# Replacements in a minibinder against a CopG family protein

The target was a bacterial ribbon-helix-helix protein of the CopG family.

Target sequence: MKRPRVPVTVSVPSELAVRFEKLAKTEAKNKSQLFRDMFTAYEQRRREEEFHRLQRYGVRQARKKGLVTEAEVEALVLQGR

Starting binder, 93 residues: MTVIEKARRAHEILASKEQSEEGKEHLKVISESINDFAEHRAAGSPPRVLAKRLLFIFVLMILLIEQMPEPDEELDGLMDGLIEDLREIKAMM

All structures and outcomes came from comparing computed models of the complex, and none was measured.

## Step 1: V29M+I83W

Binder V29, in helix 2, rested on target Y57, and binder I83, in helix 4, on target R81. Predicted affinity was flagged as down, so the start remained the incumbent. The variant could not be placed reliably. Either larger side chain may have crowded its site.

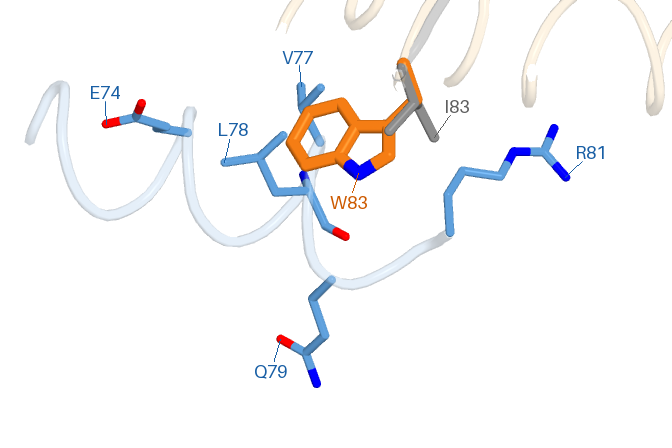
I83W overlaid on the earlier pose near target V77, L78 and R81, with the old side chain gray, the new one orange and target residues blue. In every panel, a dashed line is a polar contact in that particular model; the text counts only contacts that most of the models share.

## Step 2: F56H+D80E

Binder F56, in helix 3, lay against target G58 and V59, while binder D80 formed a salt bridge with target R81. Following F56H+D80E, the target was predicted to be bound far worse than by the incumbent. No dependable pose emerged. Polar histidine plausibly suited that nonpolar patch poorly, although D80E may have contributed.

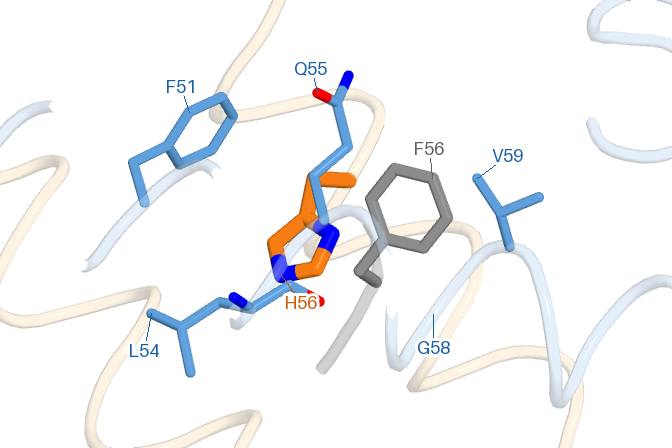
F56H beside target Q55, G58 and V59.

## Step 3: F58Y

Binder F58, in helix 3, touched target V77. The computed verdict on F58Y was greatly reduced binding. The pose was uncertain, but only a hydroxyl had been added, suggesting that the site tolerated its polarity or bulk badly.

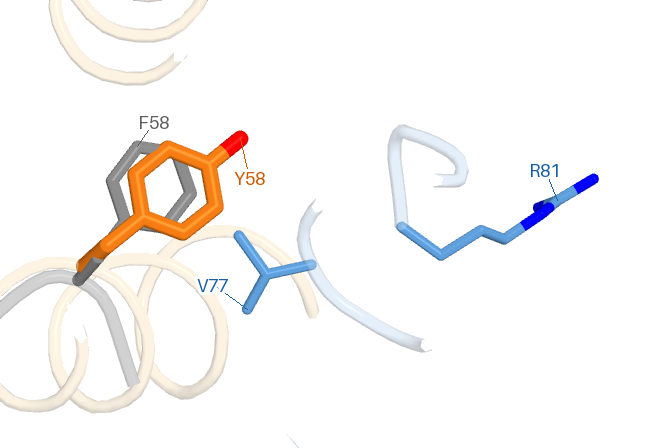
F58Y with target V77 and R81.

## Step 4: V59F

Binder V59, in helix 3, only grazed target V73 and V77. Against the incumbent, the variant was predicted to bind far tighter, and it was carried forward. F59 reached target Q61, A62, K65, L67, V73 and L76, while binder K52 and L55 gained contact with target E70. The ring apparently filled a largely hydrophobic pocket that valine was too short to occupy.

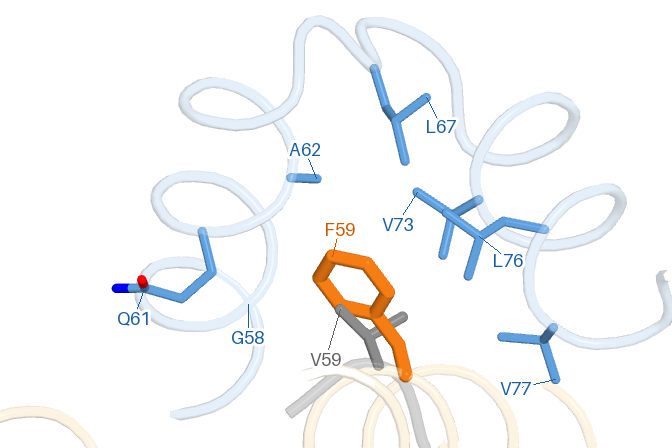
V59F among target A62, L67, V73 and L76.

## Step 5: D36A+F58L

Binder D36, in helix 2, sat against target L54, and binder F58 against target V77. The sequence containing D36A+F58L bound more tightly in the prediction and became the incumbent. A36 just brushed target E50 and L54, and L58 kept target V77. Binder A43 and V49 gained target R47 and F51, respectively. Removing a carboxylate near a leucine and a glutamate may have helped, but neither replacement was tested alone.

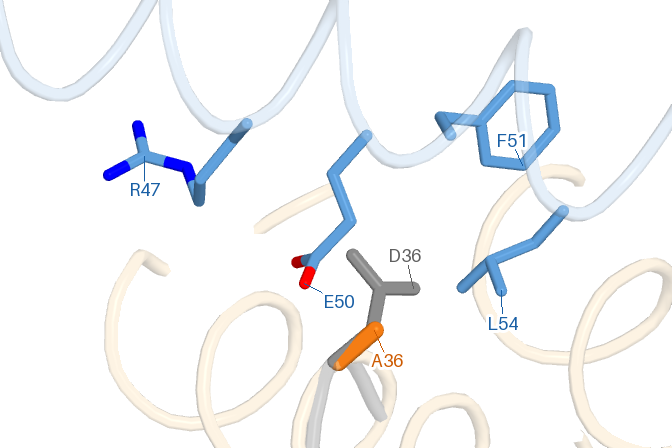
D36A near target E50, F51 and L54.

## Step 6: E25I+S33L

In binder helix 2, E25 lay on target Y57 and S33 skimmed target L54. The variant was expected to show weaker binding than the incumbent. I25 retained target Y57 and L33 engaged target L54, but binder A43 and V49 lost their contacts. The added bulk perhaps shifted the helix.

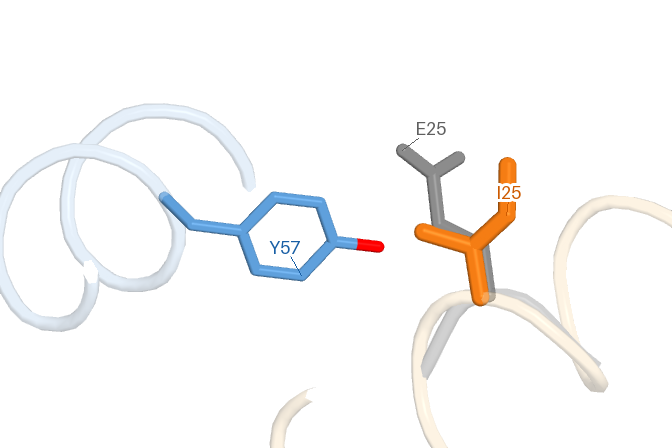
E25I beside target Y57.

## Step 7: K52S+D76W

Binder K52, in helix 3, touched target F51 and Q55 and formed a salt bridge with target E70. Binder D76, in helix 4, hardly reached target R81. The predicted affinity flag was flat, and the incumbent stayed. S52 hydrogen-bonded to target Q55 and E70, and W76 met target R81 as binder I83 lost it. Gains and losses may have cancelled.

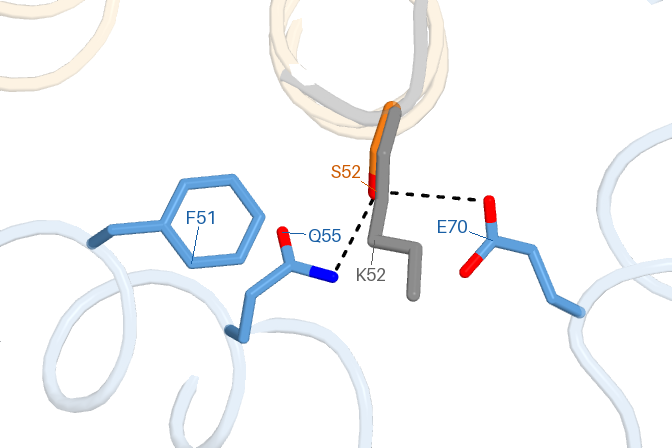
K52S with target F51, Q55 and E70.

## Step 8: F56I+L63Q

In binder helix 3, F56 contacted target Q55, G58 and V73, and L63 contacted target K65. Following F56I+L63Q, modelled binding was worse than the incumbent's. I56 no longer reached target V73, while Q63 stayed on target K65. Isoleucine's branched shape or glutamine's polarity could have been responsible.

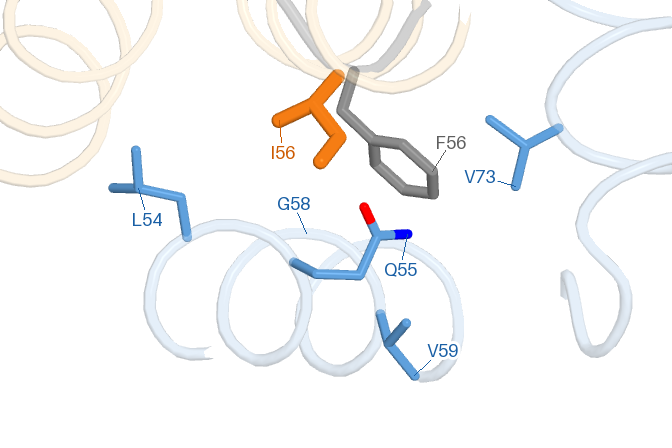
F56I near target Q55, G58 and V73.

## Step 9: A51Y

Binder A51, in helix 3, had no consistent target partner. The computed verdict was unchanged binding, and A51Y was not kept. Y51 leaned on target E70 and hydrogen-bonded to target E74, but binder K52 lost its salt bridge. One interaction seemed to have been traded for another.

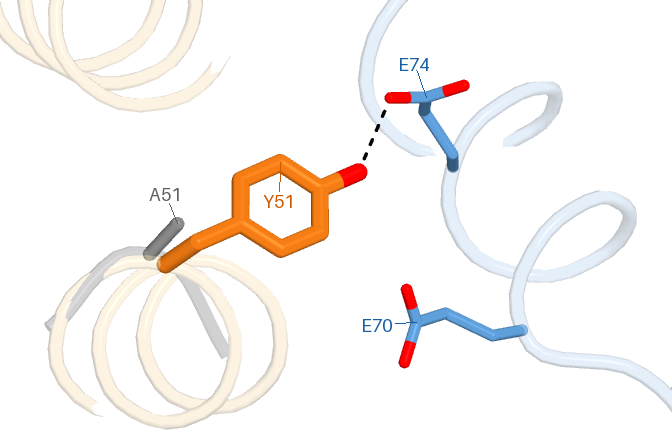
A51Y beside target E70 and E74.

## Step 10: M79D

Binder M79, in helix 4, made marginal contact with target R81. Variant and incumbent were predicted to bind about the same, so the incumbent stood. D79 formed a salt bridge with that arginine, perhaps worth little more than the hydration both charges gave up.

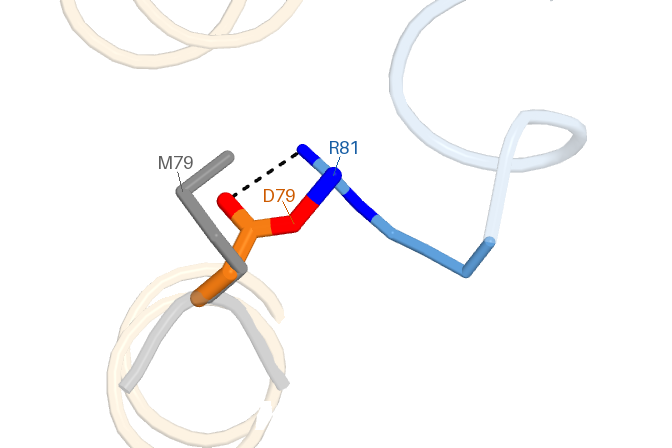
M79D with target R81.

## Step 11: H40M+K52D

Binder H40, in helix 2, rested on target R47, and binder K52 paired with target E70. The sequence containing both replacements bound more loosely in the model. M40 found no steady partner, and D52 put negative charge close to target E70. Since serine had been tolerated at 52, repulsion seemed a likelier cause than the missing salt bridge, though H40M could also have mattered.

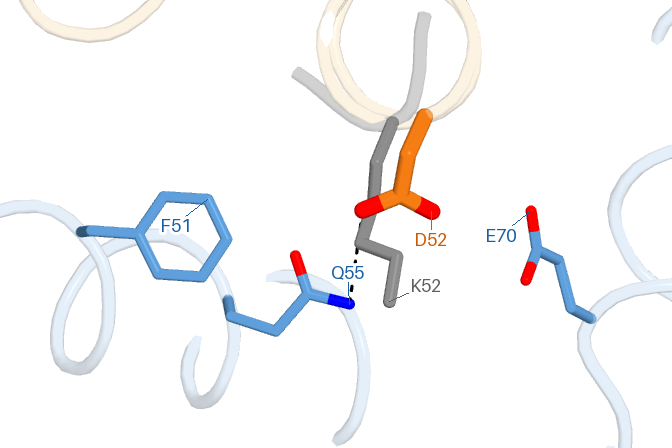
K52D near target F51, Q55 and E70.

## Step 12: H26N

Binder H26, in helix 2, hydrogen-bonded to target Y57 and lay against both it and target Q61. The H26N variant was expected to bind more weakly than the incumbent. N26 still hydrogen-bonded to the tyrosine but lost target Q61, and binder A43 left target R47. The histidine ring probably supplied packing that the smaller amide could not.

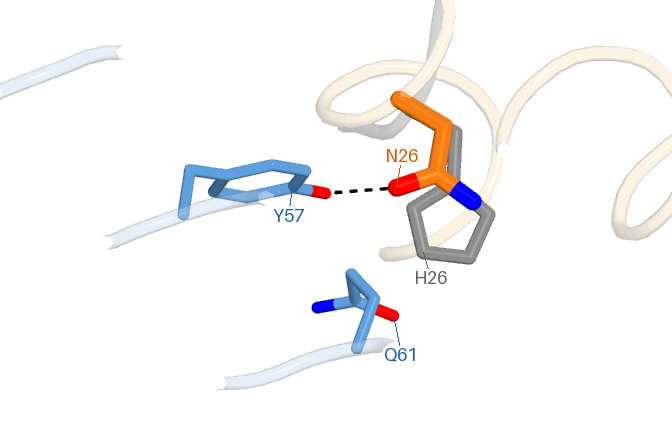
H26N beside target Y57 and Q61.

## Step 13: E25F+E39R

In binder helix 2, E25 touched target Y57, and E39 sat near the like charge of target E50. Predicted affinity was flagged as down. F25 stayed on the tyrosine. R39 formed a salt bridge with target E50 but pressed against positive target R47, which binder H40 and A43 no longer touched. The arginine may have exchanged one repulsion for another, although its effect was not separated from that of E25F.

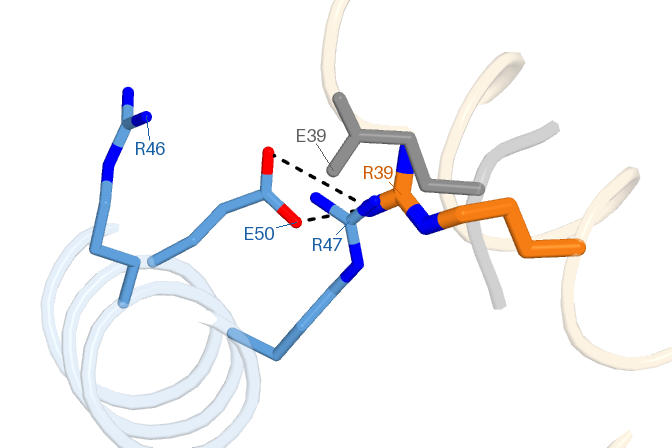
E39R among target R46, R47 and E50.

## Step 14: H40Q+I62V

Binder H40 contacted target R47, and binder I62, in helix 3, spanned target L76 and V77. Following H40Q+I62V, the target was predicted to be bound about as well as by the incumbent, which was retained. Q40 moved to target F51, and V62 kept only target L76. Fresh packing by binder E32 and A36 possibly offset the losses.

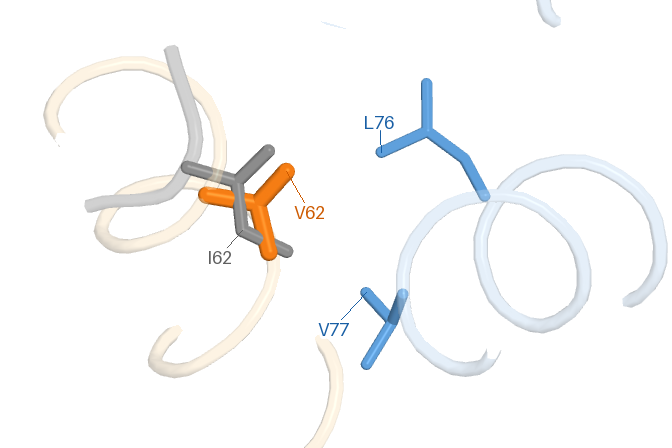
I62V with target L76 and V77.

## Step 15: F56L+I62V

Binder F56 covered target Q55, G58 and V73, and binder I62 covered target L76 and V77. The computed verdict was unchanged binding, and the pair was set aside. L56 shifted to target L54, while V62 held target V77. An aromatic ring at 56 thus appeared dispensable, at least in this combination.

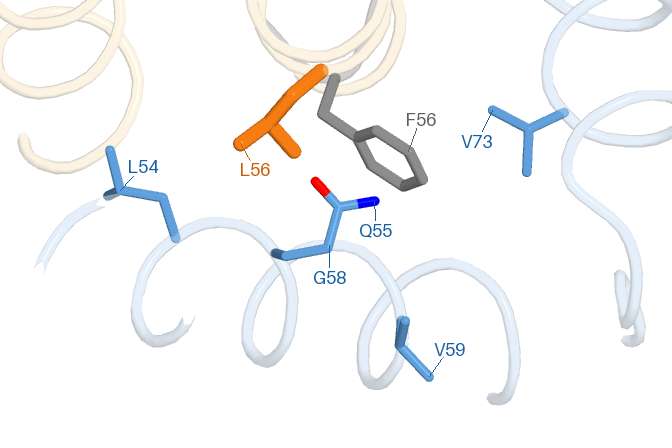
F56L near target L54, Q55, G58 and V73.

## Step 16: E25M+L63E

Binder E25 lay against target Y57, and binder L63 against target K65. Compared with the incumbent, the variant was predicted to bind more weakly. Both new residues kept those partners, and E63 gained no salt bridge to the lysine. Binder A43 lost target R47, but so it had in neutral variants, leaving the decline without a clear explanation.

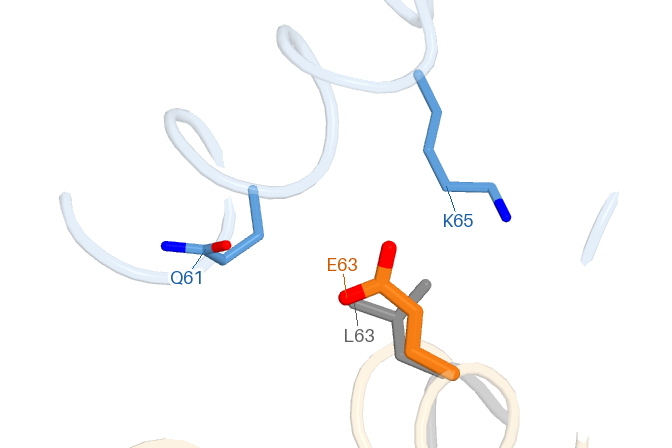
L63E beside target Q61 and K65.

## Step 17: R53L+L58M

In binder helix 3, R53 touched target L54 and hydrogen-bonded to target Q55, while L58 touched target V77. The sequence containing R53L+L58M bound more tightly in the prediction and became the incumbent. L53 settled on target F51, M58 kept target V77, and binder H40 gained a hydrogen bond to the backbone of target R47. Leucine may have suited the aromatic surface, or flexible methionine may have fitted the valine better; the two were not separated.

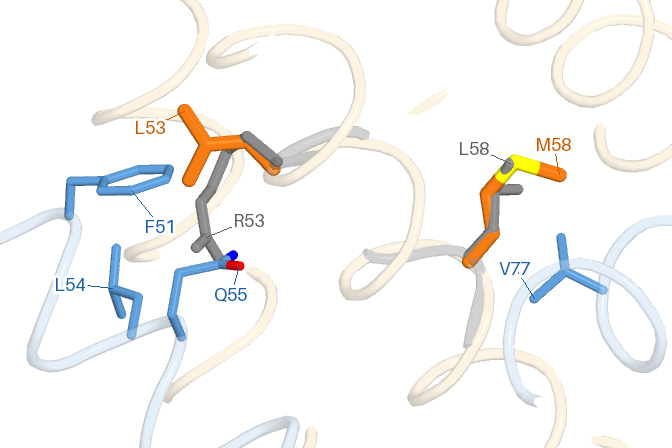
R53L+L58M with target F51, L54, Q55 and V77.

## Step 18: L86Y

Binder L86, in helix 4, lightly brushed target V77 and L78. The variant was expected to bind on par with the incumbent and was not adopted. Y86 lay against target E74 and hydrogen-bonded to it, while binder K90 lost its packing there, suggesting an even exchange.

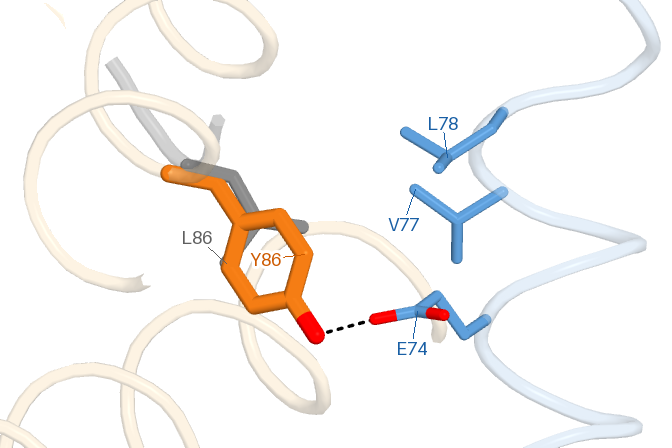
L86Y near target E74, V77 and L78.

## Step 19: L63W

Binder L63 rested on target K65. The predicted affinity flag was flat, so leucine stayed. W63 kept the same partner. Binder F59 gained target K65 but lost target L67, and binder E22 lost its salt bridge to target K64. The larger ring seemed merely to rearrange nearby contacts.

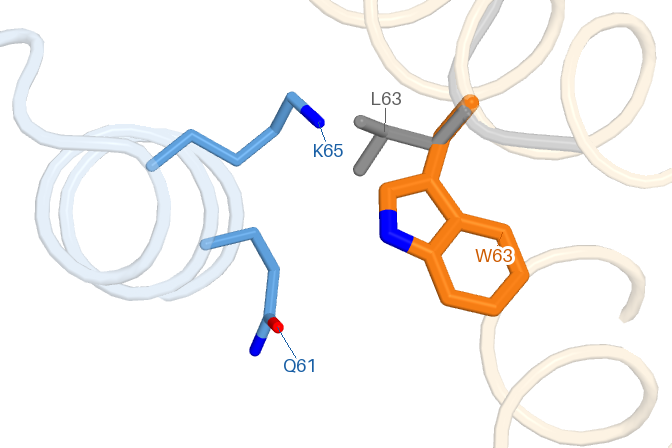
L63W beside target Q61 and K65.

## The final design and what the predictions favored

The best of the series was the step 17 variant, which differed from the start by D36A+R53L+F58M+V59F and was predicted to bind far better.

Final sequence: MTVIEKARRAHEILASKEQSEEGKEHLKVISESINAFAEHRAAGSPPRVLAKLLLFIMFLMILLIEQMPEPDEELDGLMDGLIEDLREIKAMM

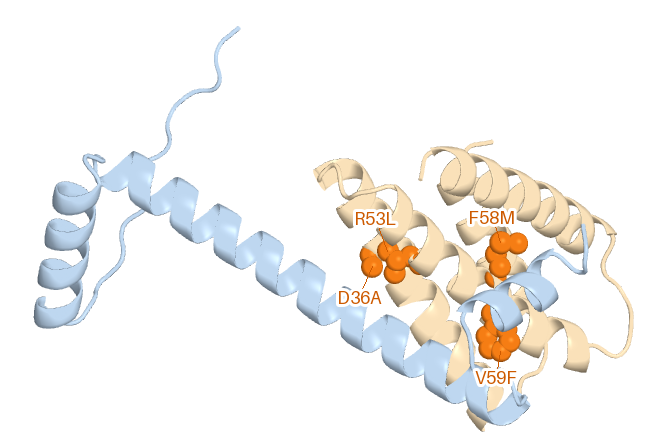
The final complex, with the target pale blue, the binder pale orange and side chains that differ from the start as orange spheres.

The predictions favored a hydrophobic face on binder helix 3, above all phenylalanine at 59 in the pocket lined by target A62, L67, V73 and L76. Binder L55, F56, L60, I62 and L63 surrounded it. Leucine or methionine at 58 against target V77, leucine at 53 against target F51, and alanine at 36 were also favored, each as part of a pair.

Around this core, the preferred design kept binder H26 on target Y57 and Q61, along with complementary charges: binder K52 and K90 faced target E70 and E74, and binder E22, E66 and D80 faced target K64, K65 and R81. Extra polar contacts from binder positions 51, 79 and 86 brought no predicted gain.

The predictions argued most directly against tyrosine at binder position 58 and asparagine at 26. With less certainty, because the replacements came in pairs, they also disfavored an acid at 52, histidine or isoleucine at 56, glutamine or glutamate at 63, and hydrophobic substitutes for binder E25.